# Design review: a minibinder against a Thermosynechococcus DUF2808 domain-containing protein

Target, the DUF2808 domain-containing protein from Thermosynechococcus: MIAATLLALSVGAHTYAIAPQVPAMVAQPAQPAGTTFYADMGEGLFRISGRPNQKVTFMSIAIDPQKVADINMQLADGNYIGFSGNVMQQDAYNLRIRLTSSGMADANGTLNIRYGGQQSILNLAGNGQLDGQPFVLTFRGKMK

Starting minibinder: LSPGLELLEPLERVPLPGGRYAEPWKAVNPRRRMLYLVVRVFEDGDYNVFEFPVPERFFDPFER

Backbone model:
């Protein structure tokens, strides 16, 4: 059960004056609102000091037009970890992200991503600190 | 898809190797007033679903 970090962010659960009332508009093949998305299923490992290694089975990276990145990963036990950060470098093959937070927790470090074909993830490697605890993260996408 | 989640708006489809693809969606749980990223990854006519609660800045349902 890891949703606590994200649930704290959702404490601002206030009434939206309007829920999406126009469901007929949902089926748009439109370009997204400027968000670029990379993702894949795969195999990875999240190791953080003092805890058993956790396997990672899915990774997504969303980058908005302001180069803010949100990284979400699914763990094999059903829990998830989210990071936020900033894009520091991006070219045709590589993406580098500096981490700034994980929900309510402080985070720092760097993720280096190599793209697979298209918008997939060939591999991701990174390290840093989550709430002051050193971590190492690796992930390899399924089939290139 | 977990009970209570409603898909709002698709994001651009993500092509993946081997003819797979991912469908990311902006989603909400209106009862809990929580924002979600829902991603469906399609392979061989079937799919897996991944659901992540996300902070408000990830997308703004009220527009800025």
């Amino acid at each position: 059960m890891i949703a606590a970090t994200l649930l704290a962010l959702s404490v601002g659960a206030h009434t939206y004056a309007i829920a999406p009332q126009v469901p007929a508009m949902v089926a748009q093949p439109a370009q997204p609102a400027g968000t670029t998305f990379y993702a894949d299923m795969g195999e990875g490992l999240f190791r953080i000091s003092g805890r058993p290694n956790q396997k990672v089975t899915f990774m997504s990276i969303a980058i908005d037009p302001q180069k803010v990145a949100d990284i979400n990963m699914q763990l094999a036990d059903g829990n998830y970890i989210g990071f936020s950060g900033n894009v520091m470098q991006q070219d045709a093959y590589n993406l580098r992200i500096r981490l700034t937070s994980s929900g309510m927790a402080d985070a720092n470090g760097t993720l280096n991503i190599r793209y697979g074909g298209q918008q997939s993830i060939l591999n991701l490697a990174g390290n840093g600190q989550l709430d002051g605890q050193p971590f190492v993260l690796t992930f390899r996408g399924k089939m290139k | 898809l977990s009970p209570g989640l409603e898909l709002l708006e698709p994001l651009e489809r993500v092509p993946l190797p081997g003819g797979r693809y991912a469908e990311p969606w902006k989603a909400v749980n209106p009862r809990r007033r929580m924002l979600y990223l829902v991603v469906r990854v399609f392979e061989d006519g079937d799919y897996n679903v991944f659901e992540f609660p996300v902070p408000e800045r990830f997308f703004d349902p009220f527009e800025r």

All structures and outcomes here are computed rather than measured, with each design judged at its predicted interface.

Trial 1. P17D replaces a proline in the binder's second strand that rests against target Ser120. The mutation improves predicted binding and is carried forward. The pose shifts, and Asp17 hydrogen-bonds to target Ser120 and the Gly117 backbone, while binder Pro15 gains a backbone hydrogen bond with target Gln119. These bonds probably outweigh the cost of a negative charge near target Asp40.

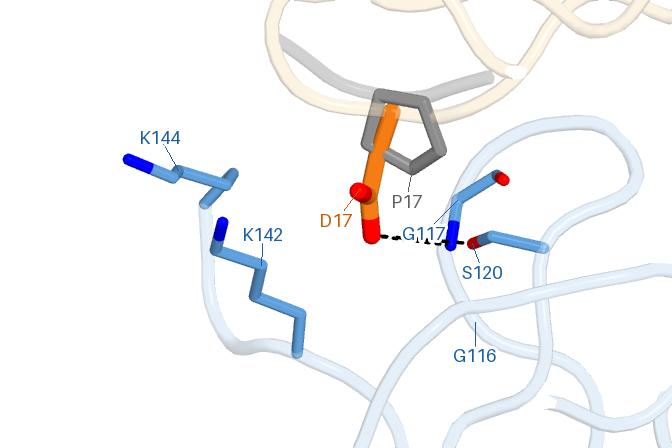
P17D, with the old binder laid onto the new pose, showing the old side chain in gray, the new in orange, and target residues including Gly117 and Ser120 in blue. Each close-up shows one of several predicted models, with close polar atoms joined by dashes; some don't hold up in repeat predictions, and the text doesn't count them.

Trial 2. P24V changes a third-strand proline that lies against target Phe37. Compared with the best design so far, the variant is predicted to bind far worse. No reliable pose emerges, so valine's contacts are unknown. Proline's compact ring or its backbone constraint may be needed here.

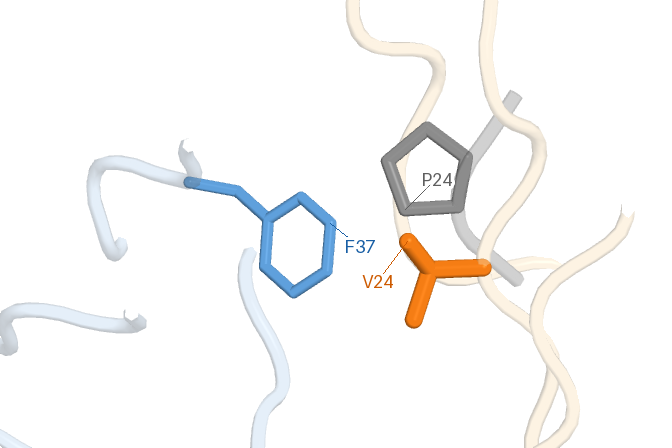
P24V beside target Phe37.

Trial 3. F50I alters a fifth-strand phenylalanine that touches target Met41, Phe58 and Gln74. The substitution sharply reduces predicted affinity. The binder can no longer be placed with confidence, which suggests that a smaller, branched side chain cannot cover this largely hydrophobic patch as the aromatic ring does.

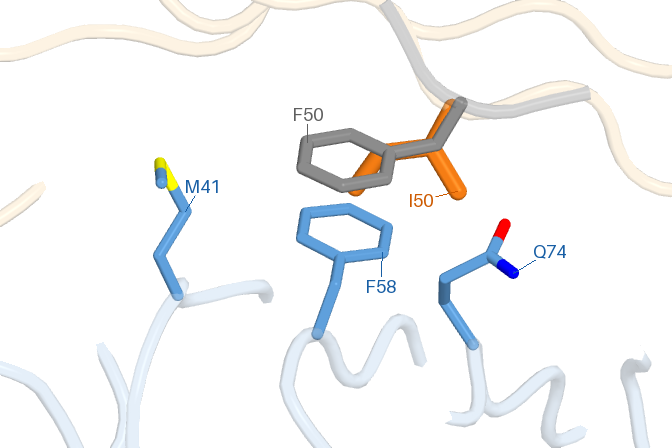
F50I laid onto the earlier pose, with target Met41, Phe58 and Gln74.

Trial 4. P10L replaces a first-strand proline with no lasting target contact. The predicted verdict is much improved binding, and the mutation is kept. Leu10 has no lasting contact either, but the pose shifts: binder Phe58 reaches target Phe37, and binder Arg64 forms a salt bridge with target Asp64, while binder Asp17 loses its bond to target Gly117. The benefit looks indirect, perhaps from relaxing the strand's backbone.

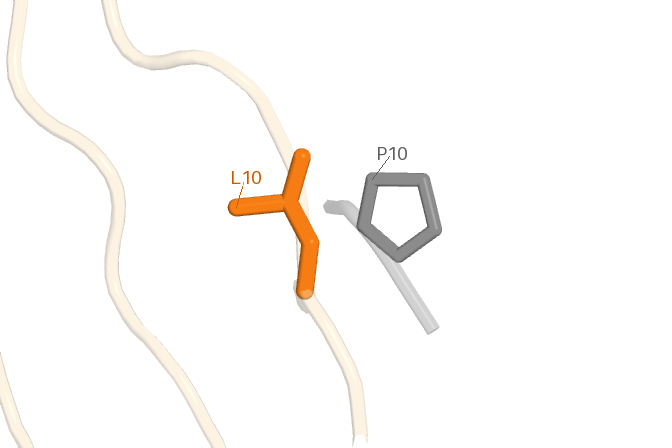
P10L, with no target residue close enough to draw.

Trial 5. E12A shortens a binder loop glutamate that leans on target Phe37. Swapping in alanine is expected to leave a weaker binder. Ala12 still touches Phe37, but the pose moves and binder Phe58 loses its contact with that target ring. Reduced packing there may be responsible, although gains elsewhere blur the explanation.

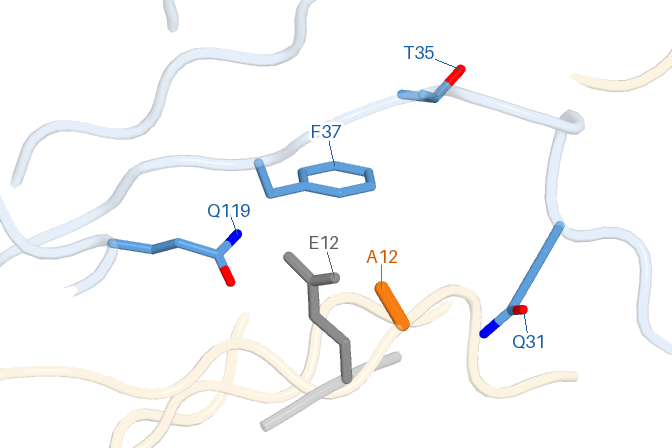
E12A with target Gln31, Thr35, Phe37 and Gln119.

Trial 6. Consider P15L, at a second-strand proline that touches target Gln118 and shares a backbone hydrogen bond with Gln119. It greatly worsens predicted binding. The variant has no dependable pose. Proline plausibly holds the binder's backbone in the shape that this hydrogen bond requires.

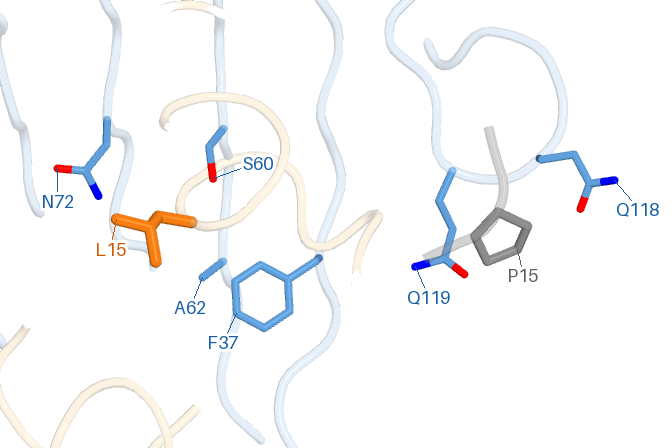
P15L laid onto the earlier pose, with target residues including Phe37, Gln118 and Gln119.

Trial 7. F62Y adds a hydroxyl to a phenylalanine in the binder's helix that contacts target Gln28. The variant's computed binding is about equivalent to that of the best design so far, and Phe62 stays. In the shifted pose Tyr62 has no persistent partner, so the Gln28 contact probably contributes little.

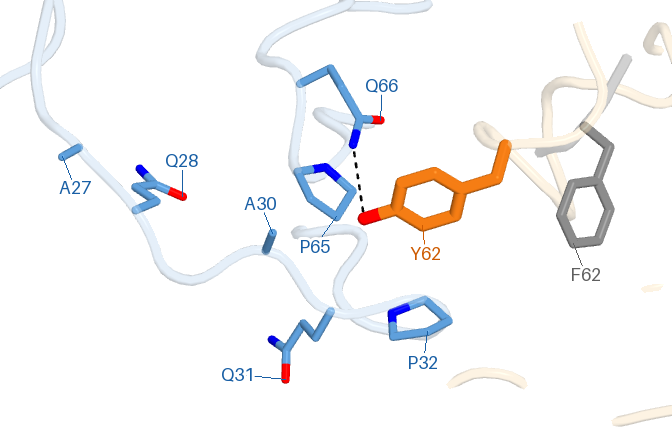
F62Y with target residues including Gln28, Pro65 and Gln66.

Trial 8. P24Y puts a large aromatic side chain in place of the third-strand proline on target Phe37. The substitution greatly lowers modelled affinity. The binder adopts a different pose, in which Tyr24 has no stable hold on the target. Since valine also fares badly, the likely cause is the loss of proline's particular shape, beyond any effect of tyrosine's bulk.

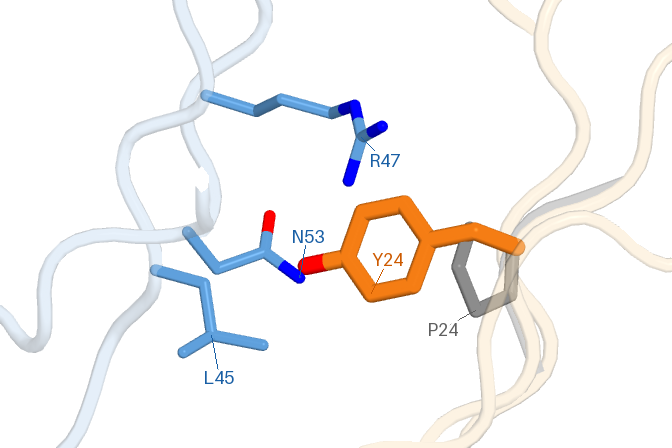
P24Y, with the old binder laid onto the new pose, near target Leu45, Arg47 and Asn53.

Trial 9. S2R changes a loop serine near the binder's N-terminus that has no regular target partner. Predicted binding holds steady, and the mutation is not adopted. The pose shifts, but Arg2 also finds no consistent contact, which presumably leaves its charge with little to do.

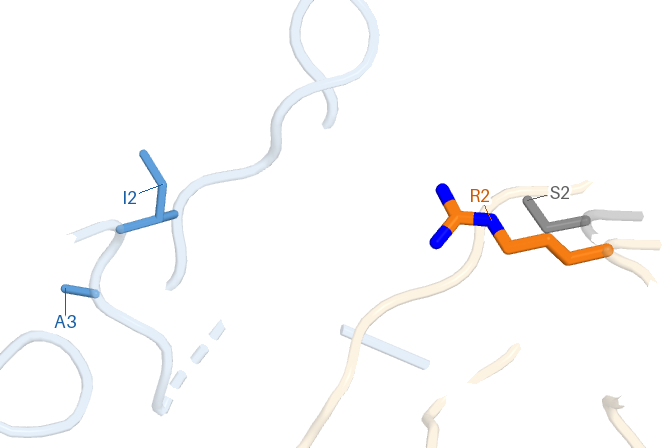
S2R with target Ile2 and Ala3.

Trial 10. P53W replaces a fifth-strand proline that sits against target Tyr80. Swapping in tryptophan is predicted to weaken binding. The pose shifts, and the packing gives way to a hydrogen bond from the Trp53 backbone to Tyr80. Proline rings often stack well on aromatic faces, and the new bond apparently does not repay that loss.

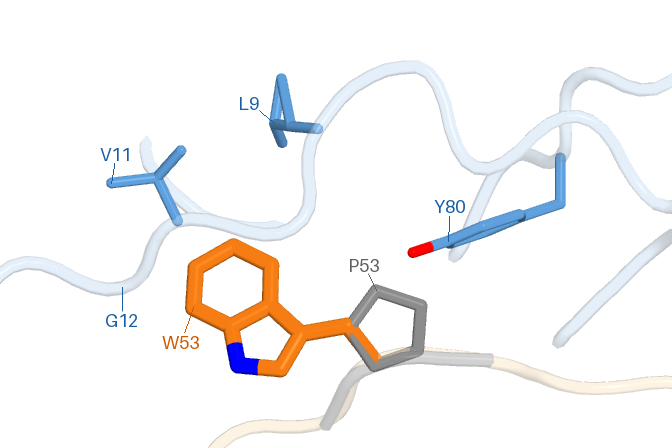
P53W, with the old binder laid onto the new pose, near target Leu9, Val11, Gly12 and Tyr80.

Trial 11. Consider R64T, at the binder's last residue, which forms salt bridges with target Asp64 and Asp70. It leaves predicted binding about the same, so Arg64 remains. Thr64 keeps neither contact. Salt bridges from a chain end may be worth little, which also argues against the Asp64 bridge explaining the gain from P10L.

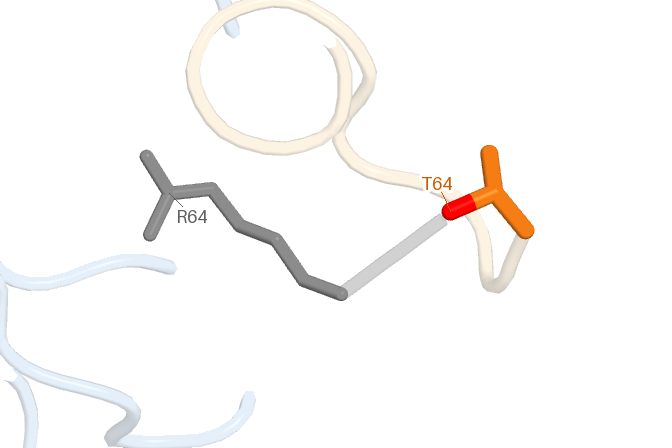
R64T, with the old binder laid onto the new pose and no target residue near enough to draw.

Trial 12. P61R replaces a proline in the binder's helix that only grazes target Gln66. Set against the best design so far, the variant is predicted to bind better and is carried forward. Arg61 lies along target Ala62, Ile63 and Asp64 and forms a salt bridge with Asp70, so its length and charge appear to suit this acidic patch. As the pose shifts, binder Glu43 also pairs with target Lys144, while binder Arg64 loses its bridge to target Asp64.

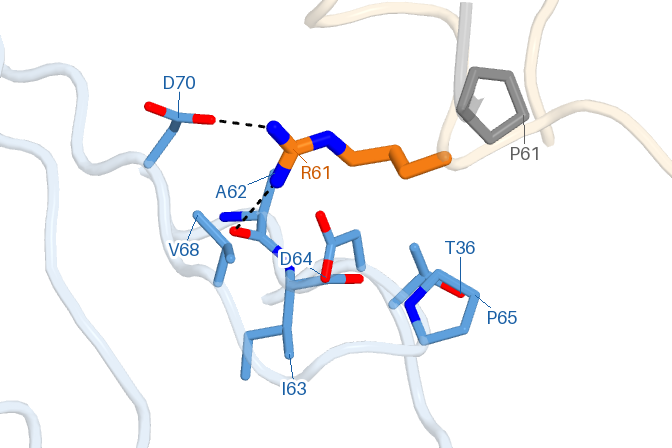
P61R, with the old binder laid onto the new pose, near target residues including Ala62, Ile63, Asp64 and Asp70.

Trial 13. V14N puts a polar amide in place of a second-strand valine that touches target Phe37 and Gln119. The substitution reduces predicted affinity. Asn14 hydrogen-bonds to Gln119 but loses contact with Phe37, as do binder Leu37 and Val39 in the shifted pose. The hydrophobic cluster around that ring seems to matter more than the added bond.

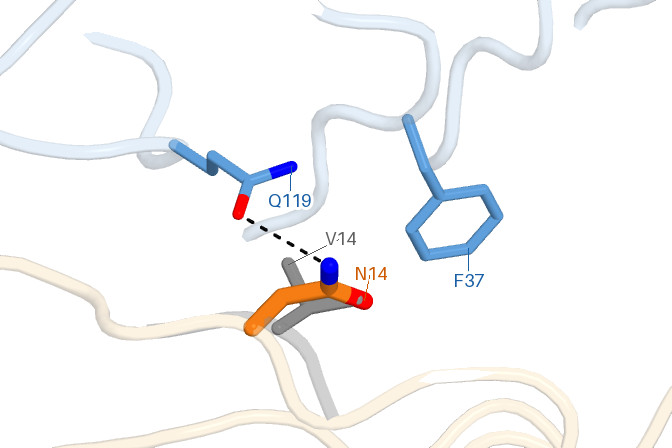
V14N with target Phe37 and Gln119.

Trial 14. R33G removes a fourth-strand side chain that makes no sustained target contact. The computed verdict is essentially unchanged binding, and Arg33 is retained. Gly33 does not engage the target either. Binder Leu37 and Val39 again come away from target Phe37, which hints that the V14N penalty arises mainly at position 14 itself.

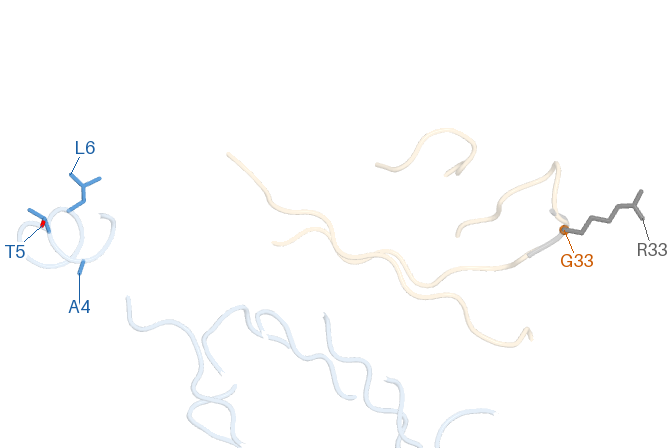
R33G with target Ala4, Thr5 and Leu6.

Trial 15. R61Y replaces the helix arginine that runs along target Ala62, Ile63 and Asp64 and pairs with Asp70. Swapping in tyrosine is expected to give a weaker binder. Tyr61 holds none of these contacts. With proline also less favorable here, the advantage probably comes from arginine's reach and charge, rather than simply from removing a proline from the helix.

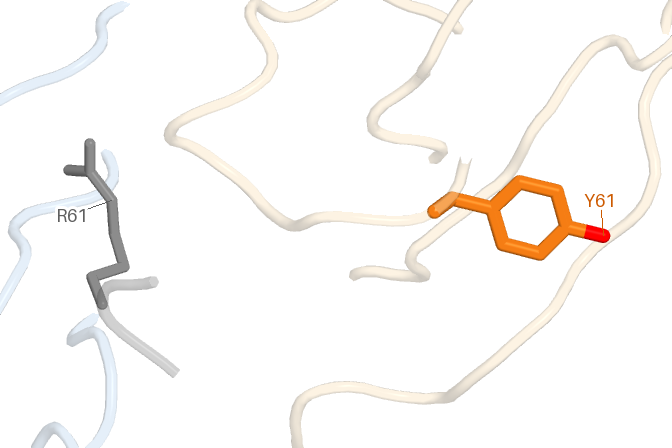
R61Y, with the old binder laid onto the new pose and no target residue within drawing range.

Trial 16. Consider V14L, which enlarges the second-strand valine against target Phe37 and Gln119 while keeping it hydrophobic. It worsens predicted binding. Leu14 touches both residues, and contacts elsewhere are both gained and lost, so they give no clear explanation. Together with V14N, the result suggests a preference for valine's compact, beta-branched shape, which suits a strand.

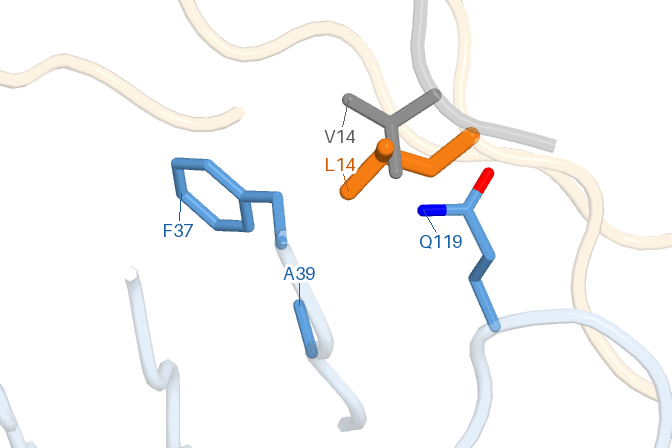
V14L with target Phe37, Ala39 and Gln119.

The best design overall carries P10L/P17D/P61R. It is predicted to bind far better than the starting design, and its interface is modelled with confidence.

Final sequence: LSPGLELLELLERVPLDGGRYAEPWKAVNPRRRMLYLVVRVFEDGDYNVFEFPVPERFFDRFER

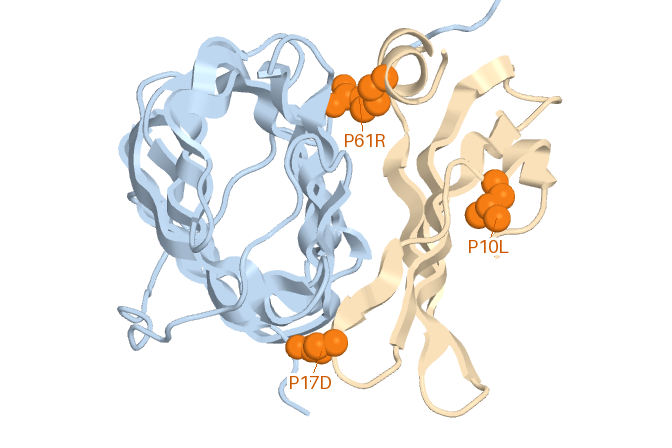
The final complex, with the target in pale blue, the binder in pale orange and the P10L/P17D/P61R side chains as orange spheres.

The predictions favor a binder whose strands fit closely over target Phe37, Met41, Phe58 and Tyr80. That means compact Val14 and Pro24 against target Phe37, aromatic Phe50 across target Met41 and Phe58, and Pro53 on target Tyr80. Binder Leu37, Val39, Val41 and Phe52 complete this hydrophobic face, although no trial mutates them.

Around that core, the models favor binder Pro15 for its backbone pairing with target Gln119, a hydrogen-bond acceptor such as Asp17 for target Ser120, and a long, positive Arg61 reaching target Asp70. They also strongly prefer leucine to proline at binder position 10, despite its lack of direct contact. The mutations tried at binder positions 2, 33, 62 and 64 make little difference.

The predictions argue against treating the binder's prolines alike: those at 10, 17 and 61 can be improved on, whereas every replacement tried at 15, 24 and 53 is costly. They likewise disfavor a larger or more polar residue at 14, trimming Glu12 to alanine, giving up the aromatic ring at 50, and losing the arginine at 61.